Interviewer: The target is the Streptomyces killer toxin-like beta/gamma crystallin domain-containing protein from Catellatospora coxensis.

Target sequence: MGRRTSWYRSLRMTGVALAAAAVAATVVPAPAHATYVVHCETKASQIHATAGSWCFAGTGSIPVNIPQTSLVLAGDRNLLVEFSDGSSVKVNAWAIRSVCVQIFNSCVPRNTVRITRS

Starting minibinder: VSEADKFLESLKDELSPEEMEILKLIVFLAKMGYSEKELRKSFPANLKQNRMSKRRRRKMRRKFRKLMRIMRRYGMI

Co-folded model of the target and the binder:
Amino acid sequence: MGRRTSWYRSLRMTGVALAAAAVAATVVPAPAHATYVVHCETKASQIHATAGSWCFAGTGSIPVNIPQTSLVLAGDRNLLVEFSDGSSVKVNAWAIRSVCVQIFNSCVPRNTVRITRS
Amino acid sequence: VSEADKFLESLKDELSPEEMEILKLIVFLAKMGYSEKELRKSFPANLKQNRMSKRRRRKMRRKFRKLMRIMRRYGMI
């Protein structure tokens, strides 16, 4: 079957593609799993929402689903917080920020979908 | 009403709403259990976050130092 001969040539081209993929893997941003949920403490990043607070340690990016976020605390790392509406905020380490959208002099909470600790 | 809250109220005519908000955030963090060391990191971080001028930062540091003395005296930190 020509598939084995084609597979061998595909393996050589796959080997070049694997080398290119390996180079691409070496330049791909760090994986998101380095940031993780913890018990709330002052060093942790804190996401405060209507239903409660979620706290995070480590470094890197993690997808989350935290509806009605109103306040974020960076903790000991810089924090990027991304919302379902496509907006984001940066919070300096040890800083705090209200993340509501101002509408008619009221604070409308946003839904947090990703955080990145750095 | 804490003594820290009374001090902040006494500053109402001296500080802009933005300046007052930063000192209120410091009191809020103290009530959440932030240590004095952590508050001393948080204060300049919030000044930077709010892009305060050099002159405003100097004024704010003086108020922050007094706030910290009050909070220590009354056991908040």

Designer: All structures and outcomes here come from computed models of the interface, not from measurements.

Interviewer: In the binder's third helix, Glu38, Lys41 and Ser42 all touch target Trp94. Glu38 also hydrogen-bonds to target Thr42, and Ser42 to the Trp94 backbone. Assume E38H+K41W+S42L were introduced. Is binding predicted to drop?

Designer: Yes, it's predicted to drop sharply, and the binder has no reliable placement. Added bulk and lost hydrogen bonds may both contribute, but the replacements can't be separated. The starting sequence remains the working design.

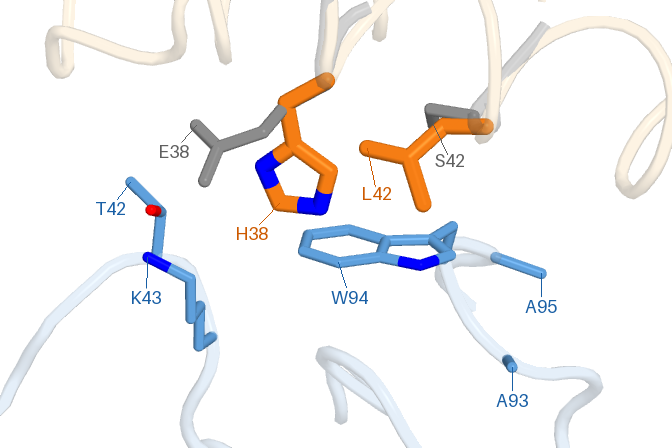
E38H+S42L laid onto the earlier pose near target Thr42 and Trp94, with old side chains gray, new ones orange and target residues blue. Only one of the repeated predictions is pictured each time, with dashes for its possible hydrogen bonds; the discussion ignores those that don't recur across predictions.

Interviewer: Binder Asn46, further along that helix, touches target Ala95 and hydrogen-bonds to the target's Ile96 backbone. Suppose N46T were introduced. What would happen to binding?

Designer: It would probably weaken. Threonine keeps the hydrogen bond but loses Ala95, and binder Tyr34 and Ser42 stop packing against Trp94. In this setting, the shorter, branched side chain seems to cost packing nearby, despite a new contact between binder Leu25 and target Leu71.

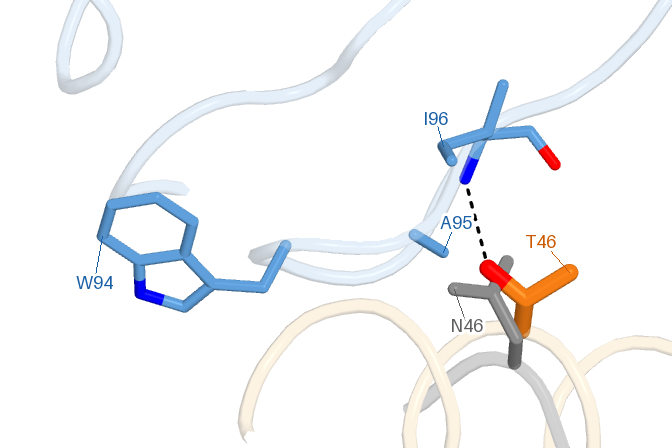
N46T beside target Trp94, Ala95 and Ile96.

Interviewer: The binder's loop residue Tyr34 touches target Thr42, Leu73 and Trp94. Binder Lys41 and Ala45 also meet Trp94, with Ala45 reaching target Ala95. Would you keep Y34L+K41Y+A45V or drop it?

Designer: Drop it; predicted binding suffers badly. No dependable arrangement emerges, perhaps because so much of the surface around Trp94 changes at once.

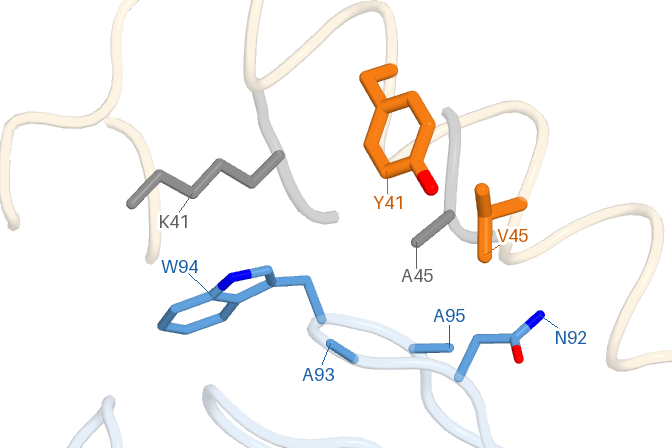
K41Y+A45V near target Asn92 through Ala95.

Interviewer: Binder Ser42 lies against target Trp94 and bonds to its backbone. Would the binder bind better or worse after S42T?

Designer: Much worse, the prediction says. Threonine only grazes Trp94, without the hydrogen bond, and binder Phe28 and Met32 lose contacts too. Although the hydroxyl survives, the extra methyl probably prevents a close approach.

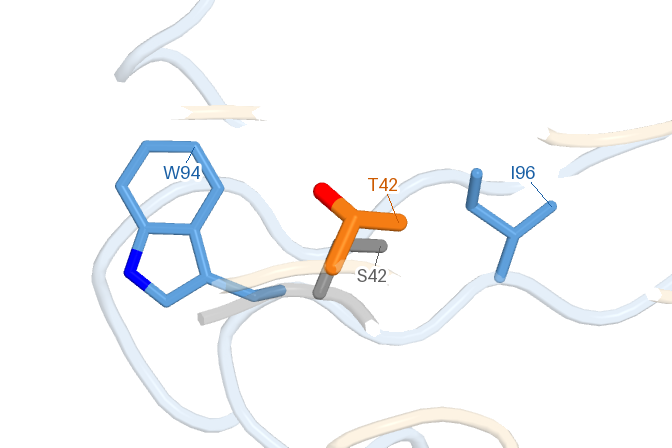
S42T beside target Trp94 and Ile96.

Interviewer: Leu25, in the binder's second helix, touches target Ile96. Binder Gly33, in the loop, brushes target Thr42, to which binder Glu38 hydrogen-bonds. Assume L25I+G33Y+E38M were introduced. Is binding predicted to drop?

Designer: Yes, steeply, and the modelled placement becomes uncertain. Methionine can't reproduce glutamate's hydrogen bond, and losing glycine may strain the loop, but no single cause is isolated.

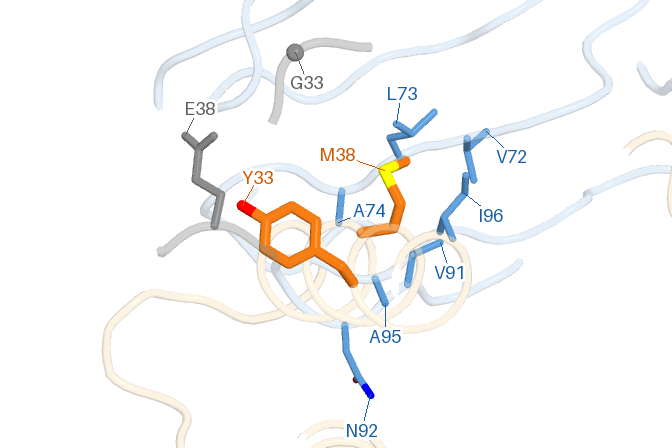
G33Y+E38M laid onto the earlier pose, with target Leu73, Asn92 and Ile96 among the residues drawn.

Interviewer: Binder Phe28, in the second helix, rests against target Leu71 and Ile96. Binder Ala45 meets target Trp94 and Ala95, while binder Lys48 skims target Asn92. Suppose F28M+A45K+K48E were introduced. What would happen?

Designer: Binding would probably weaken greatly, with no trustworthy complex to inspect. A long, charged lysine in alanine's small space is one plausible cause.

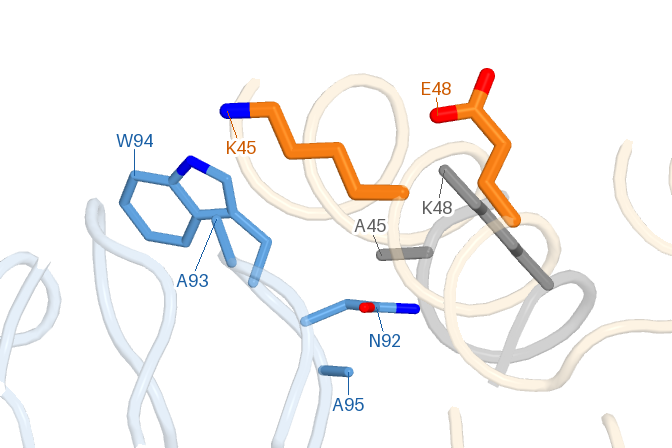
A45K+K48E laid onto the earlier pose near target Asn92 through Ala95.

Interviewer: Take binder Ala45 alone, against target Trp94 and Ala95. Would you keep A45V or drop it?

Designer: Drop it; expected binding falls a long way, and the binder's position is again unresolved. Valine branches next to the backbone and may simply not fit. That could be enough to explain the earlier design containing it.

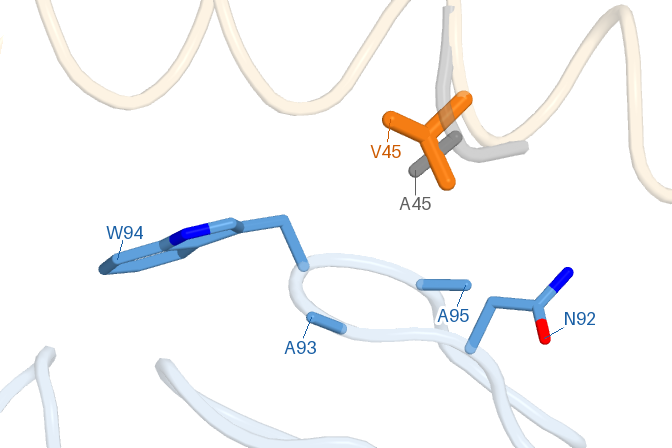
A45V near target Trp94 and Ala95.

Interviewer: Methionine would offer those same target residues an unbranched, flexible chain. Would binding be better or worse after A45M?

Designer: Far worse in the model. Methionine reaches target Asn92 but gives up Trp94 and Ala95. Flexibility doesn't rescue a larger residue, which suggests that size is the constraint.

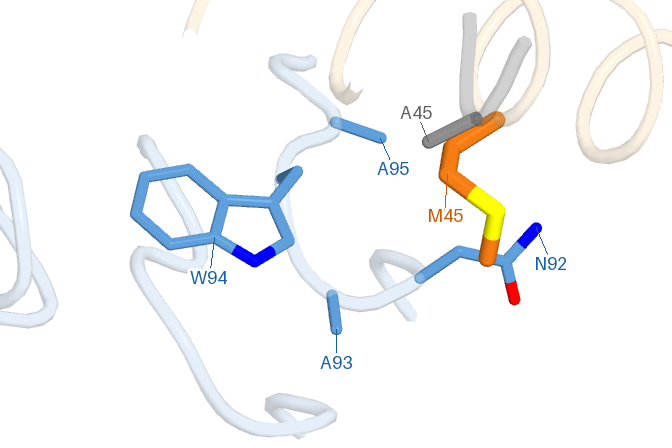
A45M near target Asn92, Trp94 and Ala95.

Interviewer: Binder Lys41 lies against target Trp94. Assume K41L were introduced. Is binding predicted to drop?

Designer: No, it's predicted to stay level. Leucine also packs against Trp94, so lysine's hydrocarbon stretch probably matters more than its charge. With no gain, the working design keeps lysine.

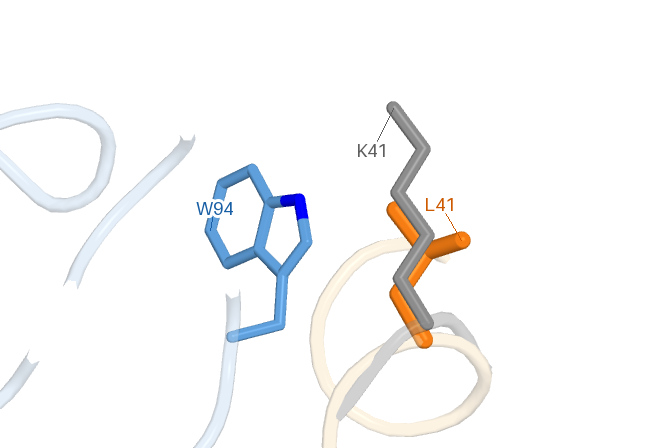
K41L beside target Trp94.

Interviewer: Gln49, in the binder's third helix, touches target Val91 and hydrogen-bonds to the target's Asn92 backbone. Suppose Q49D were introduced. What would happen?

Designer: Binding would likely weaken severely, and no convincing docking remains. Aspartate is shorter, charged and lacks the amide's hydrogen-bond donor, so it may be unable to engage that backbone.

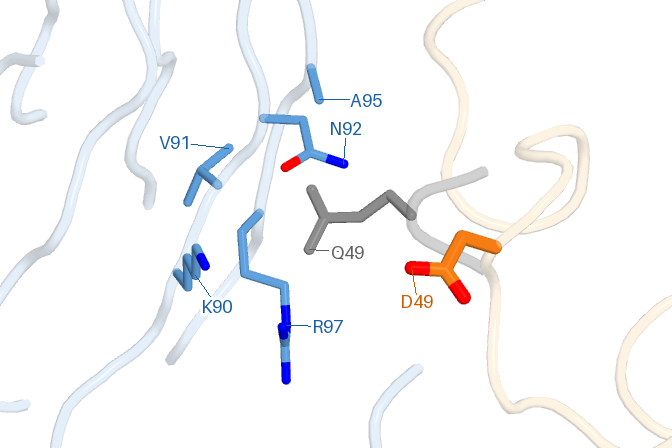
Q49D near target Val91, Asn92 and Arg97.

Interviewer: Met32, in the binder's second helix, contacts target His48 and Leu73. Would you keep M32L or drop it?

Designer: Either way; predicted binding hardly shifts. Leucine only brushes those residues, suggesting that close packing here is dispensable. The working design is still the starting sequence.

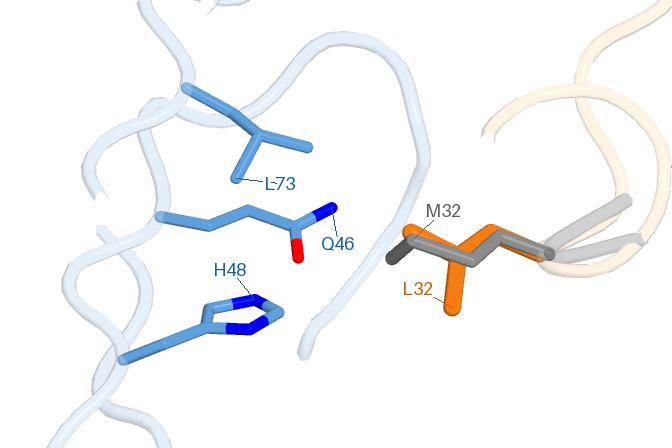
M32L near target Gln46, His48 and Leu73.

Interviewer: Binder Leu25 touches target Ile96, while binder Glu18, in the second helix, and Asn50, in a loop, make no lasting target contact. Would binding be better or worse after E18A+L25F+N50Y?

Designer: Better, as modelled, and this becomes the working design. Phe25 spans target Leu71 and Ile96, while Ala18 and Tyr50 still lack stable contacts. Binder Tyr34 gains a hydrogen bond to target Gln46, although binder Met32 loses target Leu73 and binder Gln49 its bond to target Asn92. The ring may cover the hydrophobic strand surface more fully, but the gain belongs to the replacements as a set.

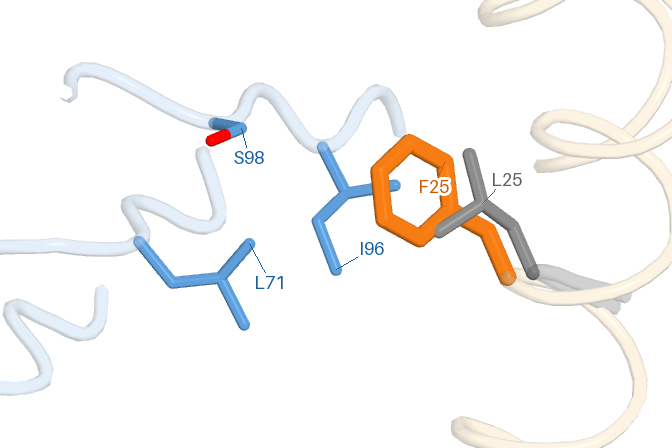
L25F beside target Leu71, Ile96 and Ser98.

Interviewer: Binder Tyr34 now touches target Thr42 and Trp94, and hydrogen-bonds to the target's Gln46 and Thr42 backbone. Assume Y34F were introduced. Is binding predicted to drop?

Designer: No, it's predicted to hold steady. Phenylalanine loses the hydrogen bonds but keeps the packing, and both it and binder Met32 pick up target Leu73. The ring seems to do most of the work, or the added packing compensates. Tyrosine stays.

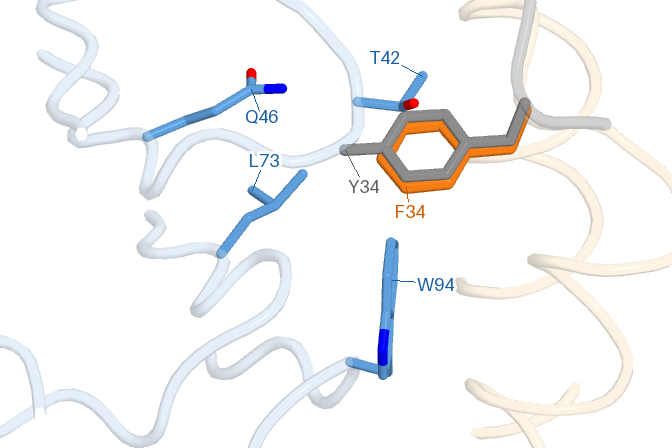
Y34F among target Thr42, Gln46, Leu73 and Trp94.

Interviewer: Along the binder's second helix, Phe25 touches target Leu71 and Ile96, Leu29 also meets Ile96, and Met32 meets target His48. Suppose F25L+L29F+M32I were introduced. What would happen?

Designer: Binding would probably weaken a great deal. Phe29 contacts target Leu73 and Ile96, but Leu25 and Ile32 make only glancing contacts, and binder Tyr34 trades its bond to target Gln46 for contact with Leu73. Together the replacements may disturb how the helix sits.

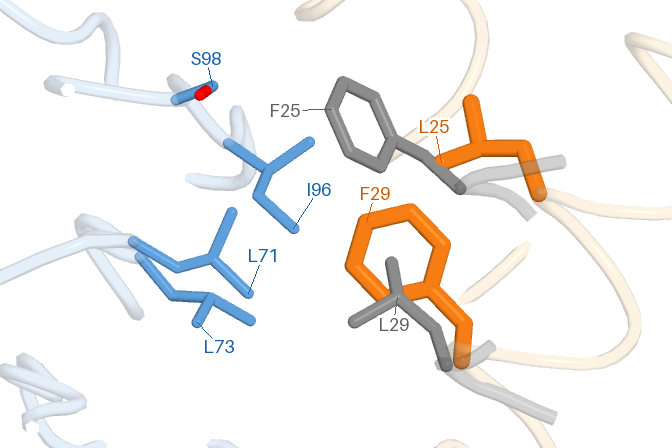
F25L+L29F near target Leu71, Leu73 and Ile96.

Interviewer: Binder Ser42 still touches target Trp94 and bonds to its backbone. Would you keep S42Y or drop it?

Designer: Drop it; computed binding suffers heavily, and the binder finds no clear seat. Tyrosine carries its hydroxyl far out on a bulky ring. As with threonine, there is probably too little room.

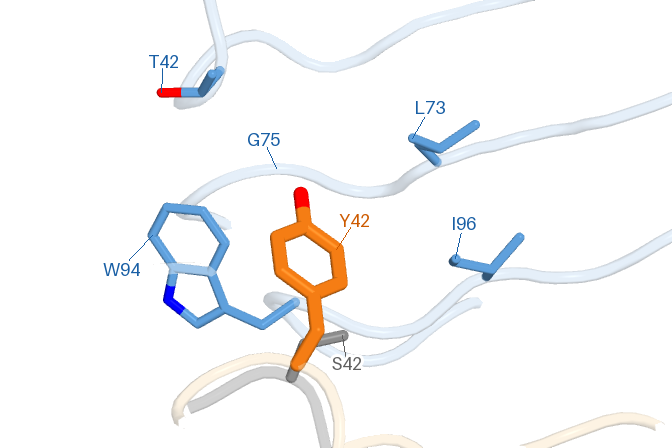
S42Y near target Leu73, Trp94 and Ile96.

Interviewer: Binder Phe7, in the first helix, has no consistent target contact. Binder Phe25 and Phe28 touch target Leu71, with Phe25 also on target Ile96. Would binding be better or worse after F7Y+F25D+F28M?

Designer: Neither, it's expected to be similar, so the working design stands. Asp25 keeps Ile96 and Met28 keeps Leu71, while binder Met32 loses target His48. The contacts don't explain why a charge is tolerated on this hydrophobic patch, and the result cautions against calling Phe25 essential.

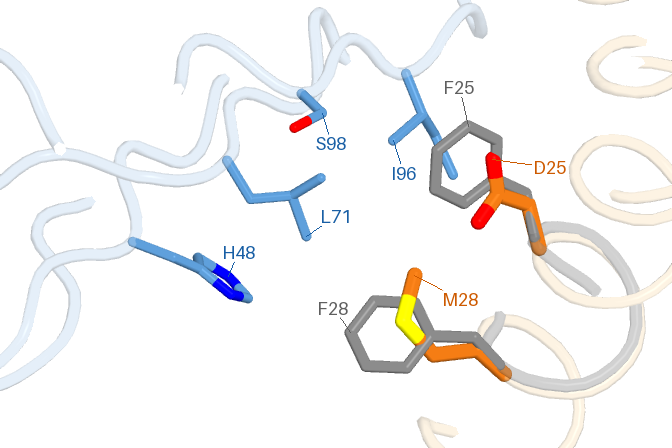
F25D+F28M near target His48, Leu71 and Ile96.

Interviewer: Binder Gln49 now touches target Ala95 and Arg97, hydrogen-bonding to the latter and to the target's Ile96 backbone. Assume Q49W were introduced. Is binding predicted to drop?

Designer: Yes, it's predicted to drop greatly. Tryptophan makes no sustained contact, and binder Phe25, Tyr34 and Glu38 lose interactions, despite some new packing against target Leu73. Like aspartate, it seems unable to replace glutamine's combination of reach and hydrogen bonding.

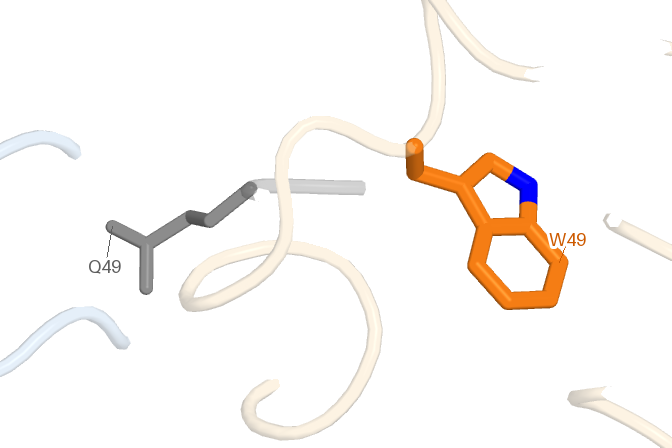
Q49W with the old binder laid onto the new pose and no target residue close enough to draw.

Interviewer: Binder Asn46 still touches target Ala95 and bonds to the target's Ile96 backbone. Suppose N46T were introduced into the present working design. What would happen?

Designer: Binding would likely improve, and N46T is carried forward. Threonine keeps the hydrogen bond and now also packs against Ile96. Binder Leu29 and Tyr34 gain target Leu73, though some interactions with target Gln46, Trp94 and Ala95 go. The same replacement is unfavorable in the starting sequence, where threonine lacks that Ile96 packing, so E18A+L25F+N50Y may position it more usefully.

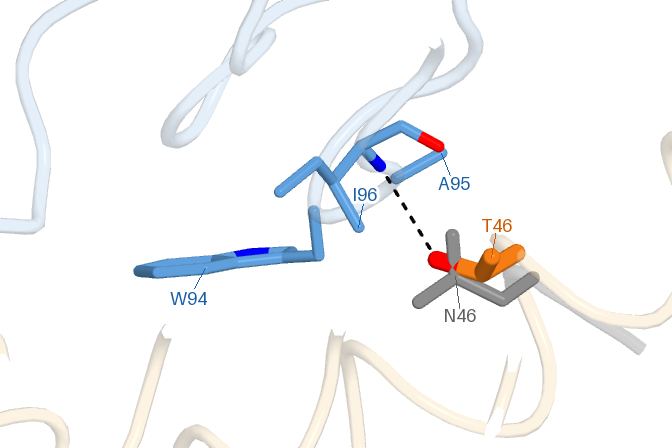
N46T beside target Trp94, Ala95 and Ile96.

Interviewer: Binder Lys41 continues to lie against target Trp94. Would you keep K41Y or drop it?

Designer: Drop it; predicted binding is far weaker. Tyrosine still touches Trp94, and binder Glu38 gains a salt bridge to target Lys43. But binder Phe25, Phe28 and Leu29 lose target Leu71, Ile96 and Leu73, respectively. The ring, bulkier than the tolerated leucine, may tip the second helix away.

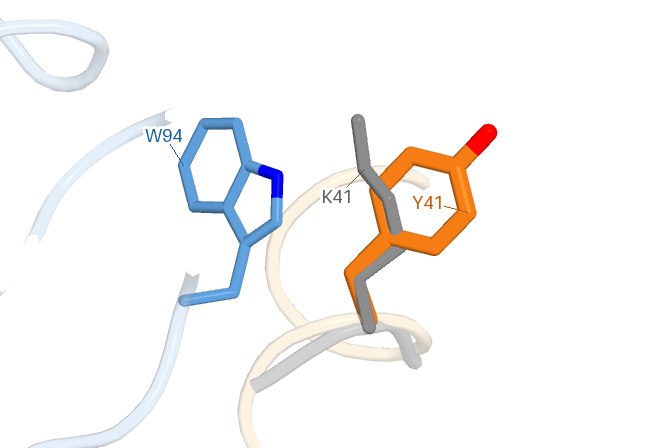
K41Y beside target Trp94.

Interviewer: Which design is best overall?

Designer: The one carrying E18A+L25F+N46T+N50Y. It is predicted to bind far better than the start, with a confidently modelled interface.

Final sequence: VSEADKFLESLKDELSPAEMEILKFIVFLAKMGYSEKELRKSFPATLKQYRMSKRRRRKMRRKFRKLMRIMRRYGMI

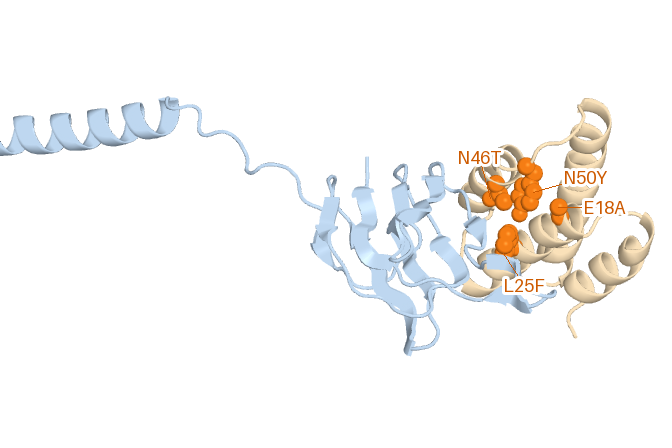
The whole final complex, with the target pale blue, the binder pale orange and side chains that differ from the start as orange spheres.

Interviewer: What does this target want from a binder?

Designer: The predictions favor a close fit of the binder's third helix along target Trp94 through Arg97. That means a small Ser42 bonding to the target backbone, a tiny Ala45, and a long, polar Gln49. Binder position 46 also bonds to that backbone, with threonine preferred only alongside the other retained replacements. Around target Trp94, they favor an aromatic ring at binder position 34 and lysine or leucine at 41. Binder Glu38 bonds to target Thr42, though its contribution is never isolated.

The favored design also covers target Leu71, Leu73 and Ile96 with hydrophobic side chains at binder positions 25, 28, 29 and 32, a face that tolerates some variation. The predictions argue against enlarging binder positions 42 or 45, putting a large ring at 41, or trading Gln49 for aspartate or tryptophan.